# Fitting a nanobody to a PRC-barrel protein

A loop tyrosine is the most distinctive residue at this site on a PRC-barrel domain-containing protein from Methanobacteriaceae. Nearby lies a second loop that mixes charged and nonpolar side chains. All structures and binding effects described here are computed, not measured.

Target sequence: MKVTDFLGKRVVDRKAIEIGKVDDLIIEPETAMIKGIVISTGDFGLRRTDLFITPSQIEEVGDYVLLKNEKSDIREVKDSDLE

Starting nanobody: EVQLQASGGGFVQPGGSLRLSCAASGYLGSYLAMGWFRQAPGKEREFVSAIASLSRVVTYYADSVKGRFTISRDNSKNTVYLQMNSLRAEDTATYYCAPLRNMADRLNLDKIEYWGQGTQVTVSS

The two are predicted to dock like this:
Amino acid sequence: MKVTDFLGKRVVDRKAIEIGKVDDLIIEPETAMIKGIVISTGDFGLRRTDLFITPSQIEEVGDYVLLKNEKSDIREVKDSDLE
Amino acid sequence: EVQLQASGGGFVQPGGSLRLSCAASGYLGSYLAMGWFRQAPGKEREFVSAIASLSRVVTYYADSVKGRFTISRDNSKNTVYLQMNSLRAEDTATYYCAPLRNMADRLNLDKIEYWGQGTQVTVSS
């Protein structure tokens, strides 16, 4: 799957609640490893309300990114995640 | 251009059962779930049940119908059913199905873009 096809996908929690969209990928360039995925939660929300997941939290990728967890179990992005 | 056809309503005595069907046509790719709603005369339309068509089946029920109603889907992806058991007089209503962009919209009916034609359920002795 191309990164441009993954970016912007609607993200849905275990309870079928849409929690946001794929906003960015945090990668390790030298290994091409995905370290994390940034989820934006809305057009009018603060940037600090963005959520962070790891690839292991994804159950399935199709028309949506389906997560293994409920929204309440998903942590917010920290500045250290973006480095 | 989504089209919805609810069917299976009828007249039944208290304690009886009915099975409703909602056949959908058109493009449904942006809709996460399908929901059943009902409206009794003189009352506002209210949520009954919803099902999400993800890799895992996720279902919701209004408290008033839990344990009596069961929502399910056909593997063909375009038909949703509502099995209604132990029917009561207060279940008398027109039942509507609707596609949901987000399961949260089951509680936010103003967000619902399309409503099917309703099917009448009448529970009376």
């Amino acid at each position: 799957m191309k990164v441009t096809d993954f970016l912007g996908k609607r993200v849905v929690d275990r309870k079928a609640i849409e929690i946001g969209k794929v906003d960015d990928l945090i990668i390790e360039p030298e290994t091409a490893m995905i370290k994390g995925i940034v989820i934006s939660t809305g057009d009018f929300g603060l940037r600090r309300t963005d959520l962070f997941i790891t690839p292991s939290q994804i159950e399935e990728v199709g028309d949506y990114v389906l997560l293994k967890n409920e929204k309440s179990d998903i942590r917010e992005v920290k500045d250290s995640d973006l480095e | 251009e989504v089209q919805l056809q609810a069917s299976g309503g009828g007249f039944v005595q208290p304690g009886g059962s009915l099975r409703l069907s909602c056949a959908a046509s058109g493009y449904l790719g942006s809709y996460l779930a399908m929901g059943w709603f009902r409206q009794a005369p003189g009352k506002e339309r209210e949520f009954v049940s919803a099902i999400a068509s993800l890799s895992r089946v996720v279902t919701y029920y209004a408290d008033s119908v839990k344990g009596r109603f069961t929502i399910s889907r056909d593997n063909s992806k375009n038909t949703v059913y509502l099995q209604m058991n132990s029917l009561r007089a207060e279940d008398t209503a027109t039942y509507y199905c609707a596609p949901l962009r987000n399961m949260a919209d089951r509680l936010n009916l103003d967000k619902i873009e399309y409503w099917g034609q309703g099917t009448q359920v009448t529970v009376s002795s």

Residues are numbered sequentially along each chain, without an antibody numbering scheme. Every substitution is in the binder, and each mutant is built from and compared with the working design, the best so far.

## The three binding loops

Q: What do Y31F and L32V in CDR1 do together with R56I in CDR2?

A: Predicted binding is improved, and all three carry forward. V32 keeps leucine's contacts with target V12, A16 and Y64, while F31 still only grazes Y64. Position 56 gives up a salt bridge to target E59 but packs against target R14, plausibly relieving repulsion between two arginines. Binder Y27 also gains a hydrogen bond to target D63. No single substitution can be credited.

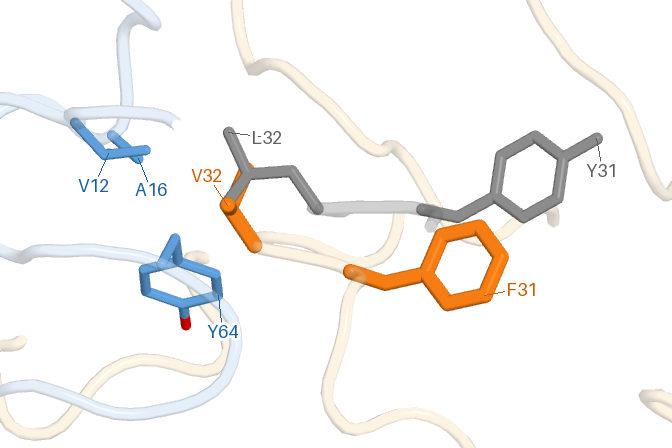
L32V and Y31F near target V12, A16 and Y64, with old side chains gray, new ones orange and target residues blue. Each close-up shows one of several predicted models, with close polar atoms joined by dashes; the description keeps to bonds found in a majority of the models.

Q: How does M103I in CDR3 fare?

A: Predicted binding is greatly reduced. Isoleucine still packs against target A16 and I17, but methionine's backbone hydrogen bond to A16 disappears. Binder V32 also loses contact with target V12 and A16, suggesting a shift across the interface.

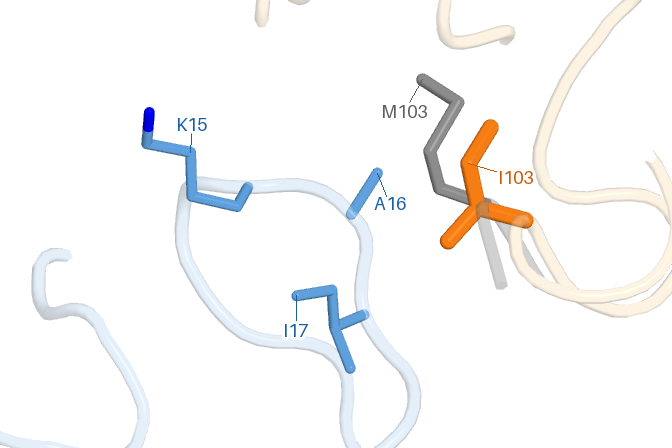
M103I beside target K15, A16 and I17.

Q: What about I56G, V58I and M103L?

A: They sharply reduce predicted binding. The original residues contact target R14, K15, A16 and I17, so all three changes face one loop. The mutant cannot be placed reliably, leaving the cause unresolved.

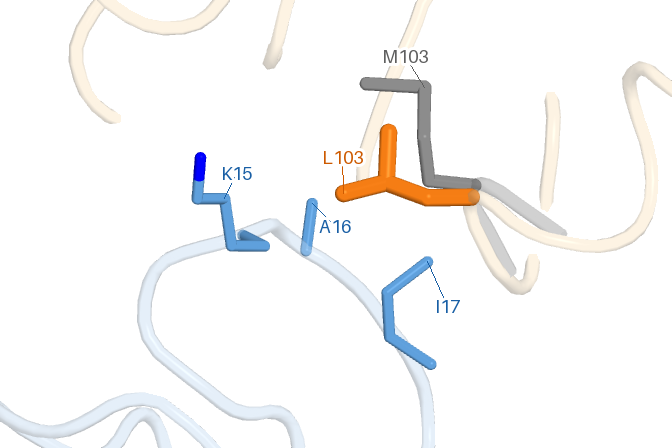
M103L laid onto the earlier pose, near target K15, A16 and I17.

Q: What does L54F do in CDR2?

A: It improves predicted binding and joins the working design. Phenylalanine touches the same target residues as leucine: A16, Y64 and L66. Its broad ring probably covers this largely nonpolar patch more fully.

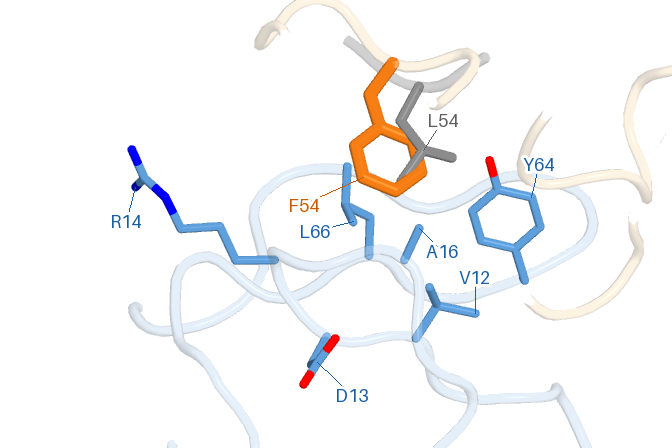
L54F among target R14, A16, Y64 and L66.

Q: How does M103I behave with F54 present?

A: Predicted binding is again greatly reduced. Methionine contacts target A16 and I17, whereas the isoleucine mutant finds no dependable pose. The new phenylalanine does not rescue this substitution.

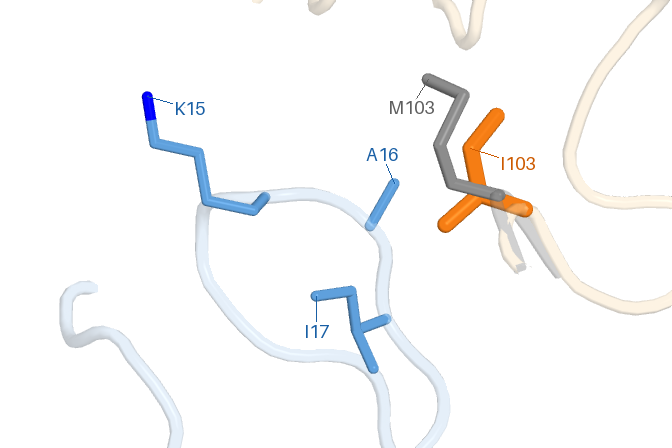
M103I near target K15, A16 and I17.

Q: What follows from F31L, A52Y and R106L, one in each loop?

A: The result is a large reduction in predicted binding. The original residues only brush target Y64, A16 and I17, respectively, and the mutant's placement is uncertain. Tyrosine may be too bulky at 52, but that change is not isolated.

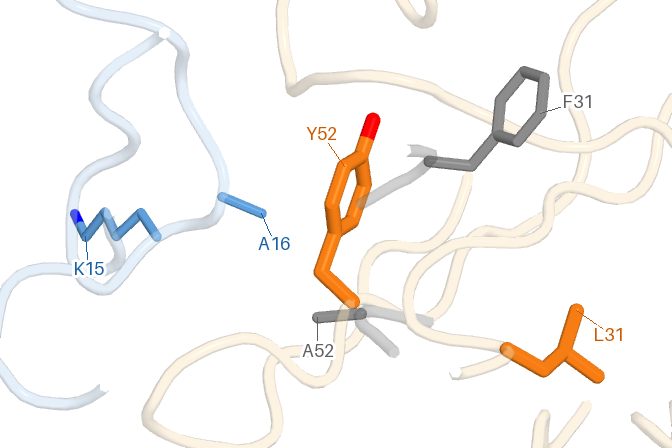
A52Y and F31L laid onto the earlier pose, near target K15 and A16.

Q: What is the effect of L107D in CDR3?

A: Predicted binding is markedly reduced. Neither residue steadily touches the target, yet binder Y27 loses packing against target D63, and V32 against target A16. Perhaps leucine supports the loop's shape in a way charged aspartate cannot, though the contacts do not establish this.

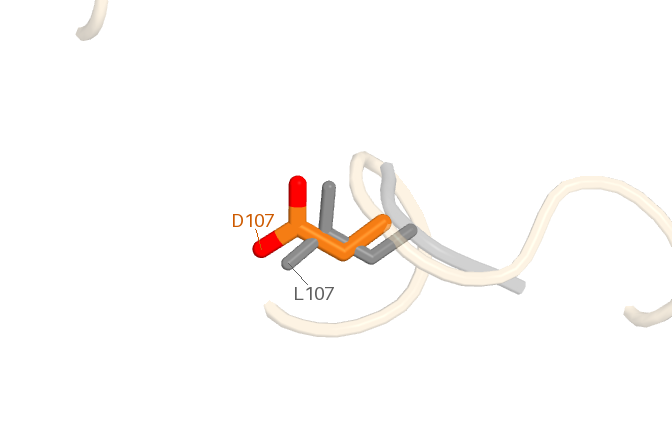
L107D, with no target residue close enough to be drawn.

## Around the target's V12, A16 and Y64

Q: How do V32L, F54L and A104D work together?

A: They reduce predicted binding. Position 32 loses target A16, position 54 loses target L66, and binder Y27 lets go of target D63. D104 packs against target I17, which alanine hardly reaches, but the gains apparently fall short of the losses.

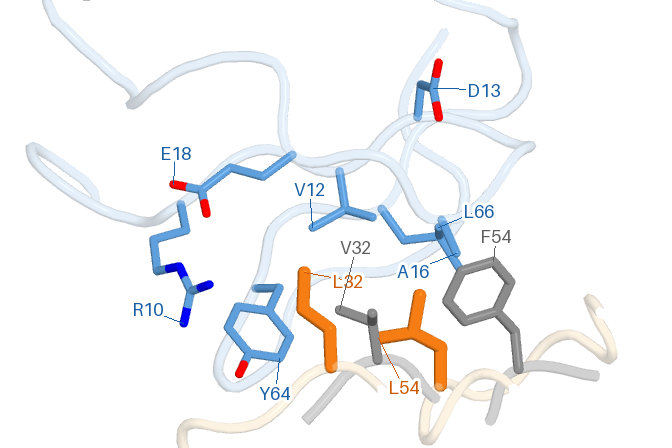
V32L and F54L around target V12, A16, Y64 and L66.

Q: What happens with Y27L, F54K and R101N?

A: Predicted binding is reduced, and the nanobody adopts a different pose. L27 lacks tyrosine's contacts with target D63, K54 leaves the nonpolar patch for target I17, and the backbone bond from position 101 moves from target R10 to R14. Removing the like-charge pairing of R101 with R10 brings no net benefit in this combination.

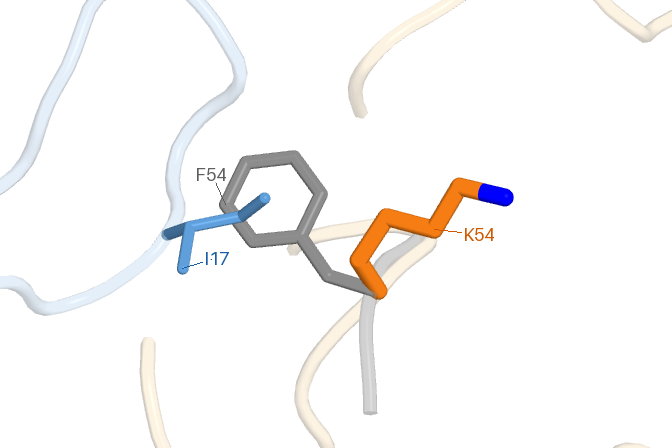
F54K near target I17, with the old binder laid onto the new pose.

Q: What if V32L and F54L come with M103L?

A: Predicted binding is heavily reduced. All three original side chains pack against target A16, so its surroundings change in several places at once. With no trustworthy pose, the loss cannot be divided among them.

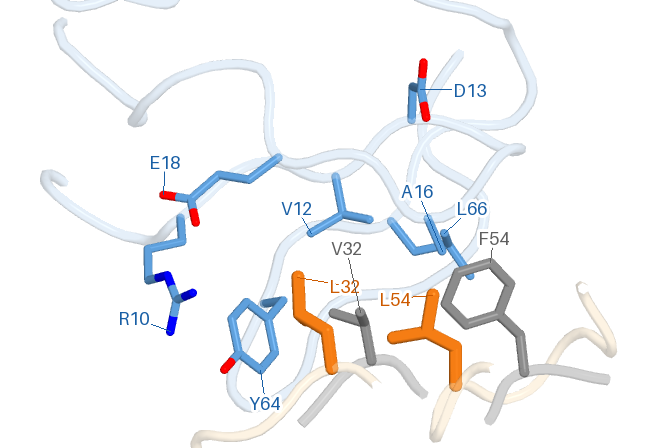
V32L and F54L near target V12, A16, Y64 and L66.

## CDR2 and the target loop from R14 to I17

Q: What do S53L and I56A do?

A: Predicted binding is improved, and both are kept. Position 53 has no steady target contact before or after, and alanine gives up what has become only a faint touch between I56 and target R14. Binder F54 now packs against R14, so the pair may help indirectly by letting the ring settle there.

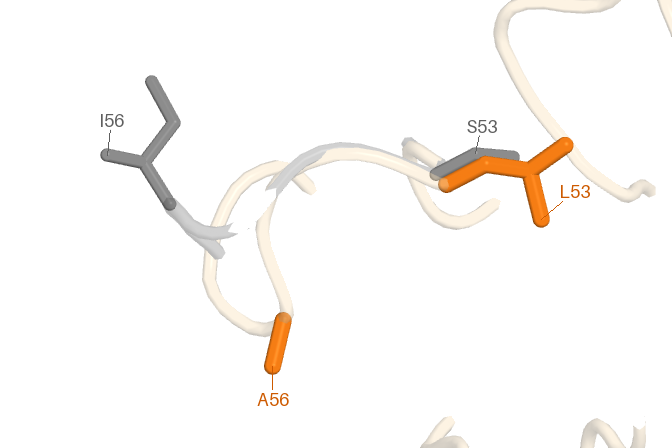
I56A and S53L, with the old binder laid onto the new pose and no target residue close enough to be drawn.

Q: How does A56I combine with M103I?

A: The pair reduces predicted binding. I56 only grazes target R14, while I103 keeps both the backbone bond to target A16 and the packing against A16 and I17. These contacts do not explain the drop.

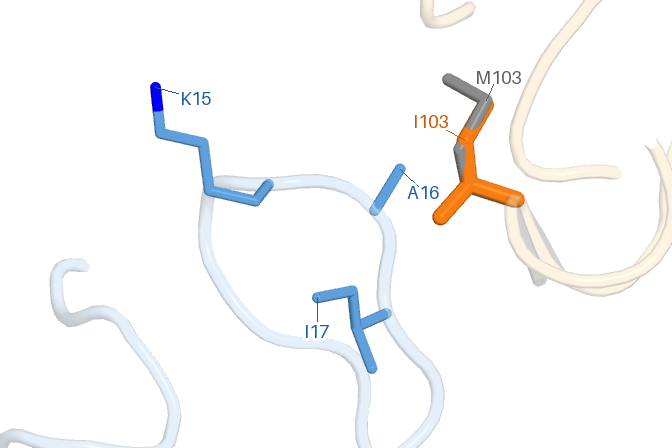
M103I alongside target K15, A16 and I17.

Q: What does F54M change?

A: Predicted binding is reduced. Methionine keeps target A16 and L66 but contacts Y64 in place of R14, and binder Y60 loses its hydrogen bond to the backbone of target K15. As with leucine, greasiness alone seems a poor replacement for a rigid ring.

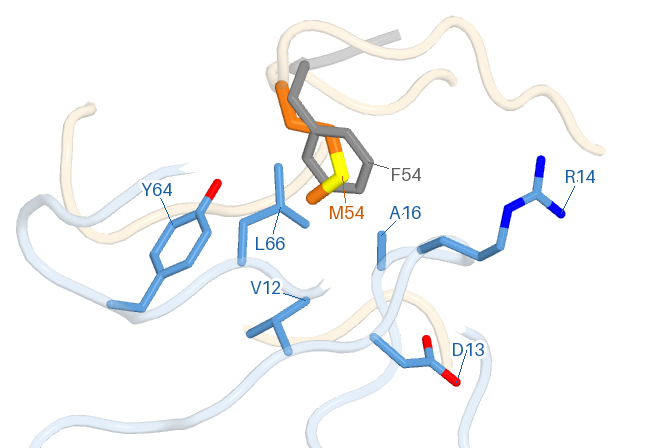
F54M among target R14, A16, Y64 and L66.

Q: What do V32L and F54L do by themselves?

A: Together they greatly reduce predicted binding. L32 loses target A16, and L54 retains only A16, giving up R14 and L66. Binder Y27 and S30 lose their contacts with target D63. New hydrogen bonds from binder G29 to target Y64 and binder S55 to target E60 apparently cannot compensate.

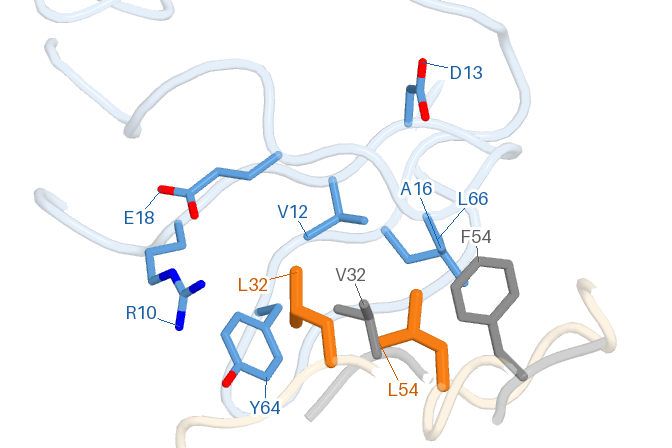
F54L and V32L around target V12, A16, Y64 and L66.

## CDR1 and its neighbors

Q: What comes of F31W and V32S?

A: Predicted binding is steeply reduced, with no reliable pose. In the working design, F31's backbone hydrogen-bonds to target Y64, and V32 packs against target V12, A16 and Y64. Small, polar serine may suit that patch poorly, or tryptophan may crowd the loop.

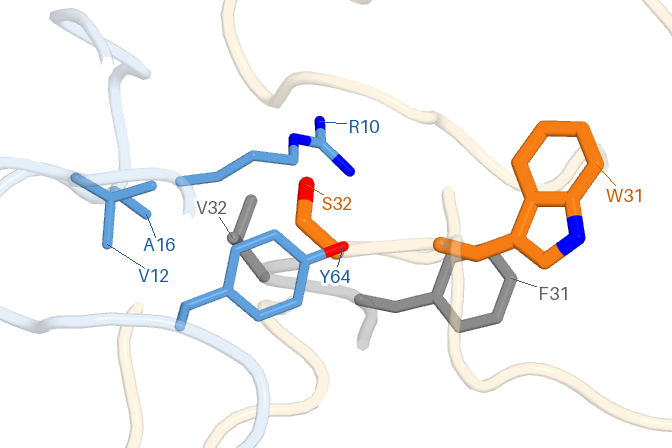
V32S and F31W near target V12, A16 and Y64.

Q: How do G29P and N102L fare?

A: The model shows greatly reduced binding and cannot place the mutant confidently. G29 lightly touches target D63 and Y64, while N102 in CDR3 packs against target E18 and hydrogen-bonds to its backbone. Proline restricts the backbone and leucine's side chain cannot hydrogen-bond, so either could be responsible.

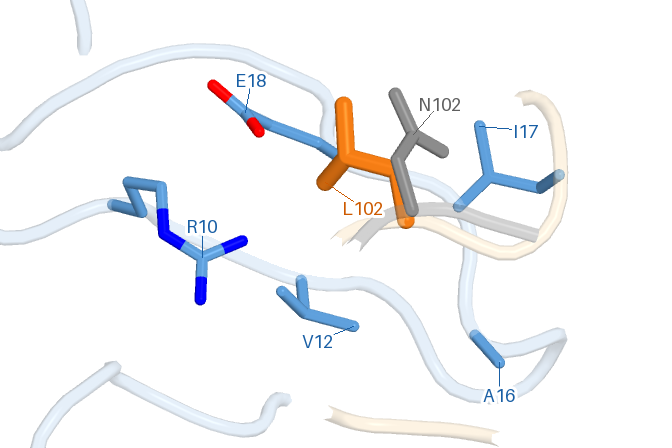
N102L laid onto the earlier pose, near target A16, I17 and E18.

Q: What happens when A52T accompanies A56I and M103I?

A: Predicted binding is essentially unchanged, and the working design stays. T52 grazes target A16 as alanine does, I103 preserves methionine's contacts, and I56 packs against target R14, E59 and L66. Since the same mutant without A52T loses ground, threonine appears to compensate, perhaps by repositioning CDR2.

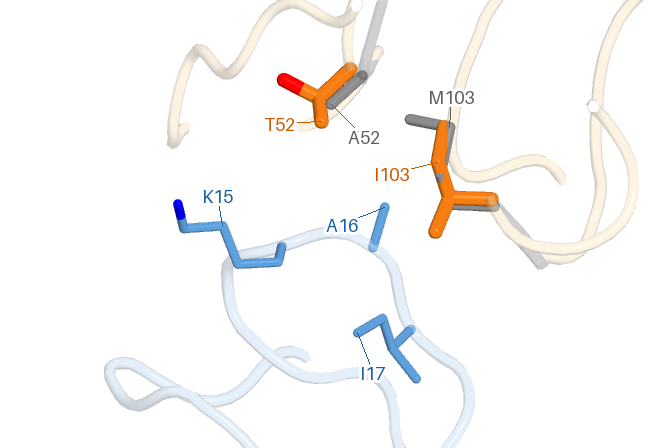
M103I and A52T near target K15, A16 and I17.

Q: What about F31L with V32Y?

A: Predicted binding is strongly reduced. The changes affect the residue whose backbone bonds to target Y64 and the valine against target V12, A16 and Y64. Tyrosine may overfill valine's space, but without a credible pose or separate mutants, this remains an inference.

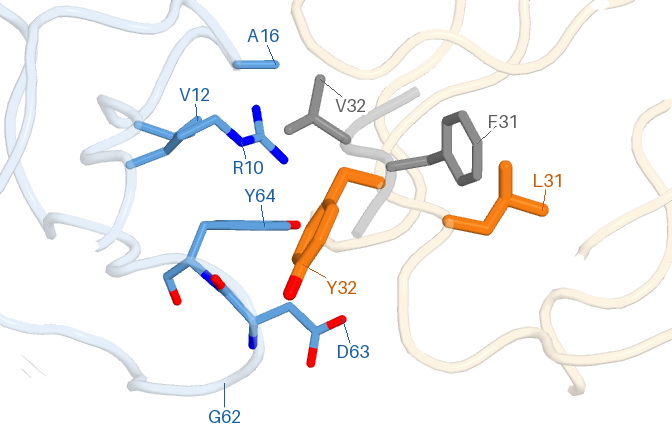
V32Y and F31L laid onto the earlier pose, near target V12, A16 and Y64.

Q: What does Y27K do?

A: It leaves predicted binding about the same and is not adopted. Tyrosine's hydrogen bond and packing with target D63 vanish, and lysine makes no steady contact despite having the opposite charge to aspartate. Binder S30 exchanges packing against D63 for a backbone hydrogen bond to it, possibly offsetting the loss.

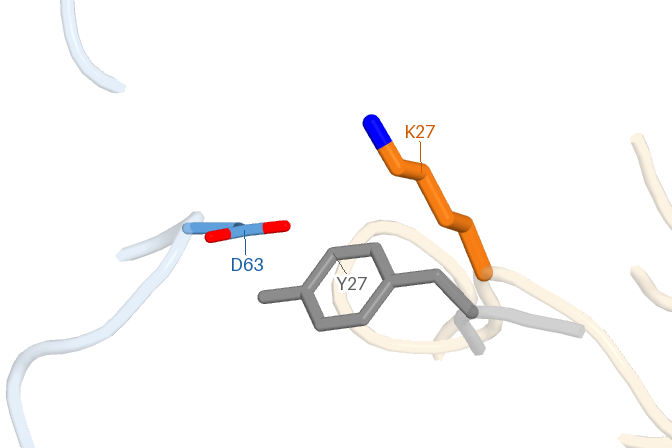
Y27K near target D63.

## The whole interface

The best design carries Y31F, L32V, S53L, L54F and R56A. Its predicted binding is greatly improved over the start, and its interface is modelled with confidence.

Final sequence: EVQLQASGGGFVQPGGSLRLSCAASGYLGSFVAMGWFRQAPGKEREFVSAIALFSAVVTYYADSVKGRFTISRDNSKNTVYLQMNSLRAEDTATYYCAPLRNMADRLNLDKIEYWGQGTQVTVSS

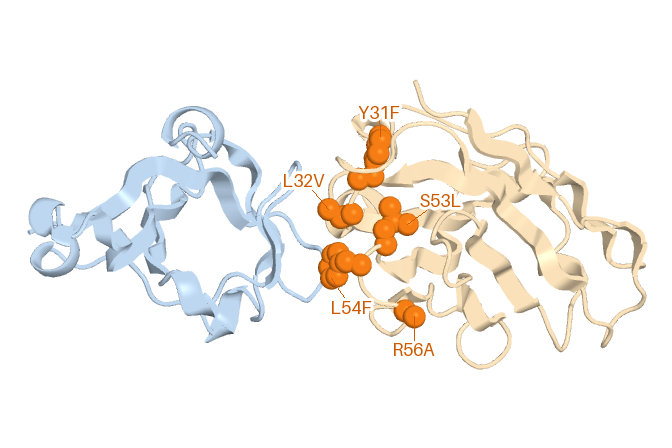
The final complex, with the target pale blue, the binder pale orange and side chains that differ from the start as orange spheres.

The predictions favor close nonpolar packing around target A16. This comes from compact valine at binder position 32, phenylalanine at 54 reaching target R14 and L66, and methionine at 103 against target I17. Isoleucine at 103 holds level only alongside T52 and I56.

Hydrogen bonds, each involving a backbone, surround this core: binder S30 and R101 to target R10, F31 to target Y64, Y60 to target K15, N102 to target E18 and M103 to target A16. Away from direct contact, the models favor keeping L107 and pairing L53 with a small A56, while Y27 appears replaceable.

They disfavor leucine or methionine at 54 and aspartate at 107. Arginine at 56 and larger or polar residues at 32 also look best avoided, although that evidence comes only from combined substitutions.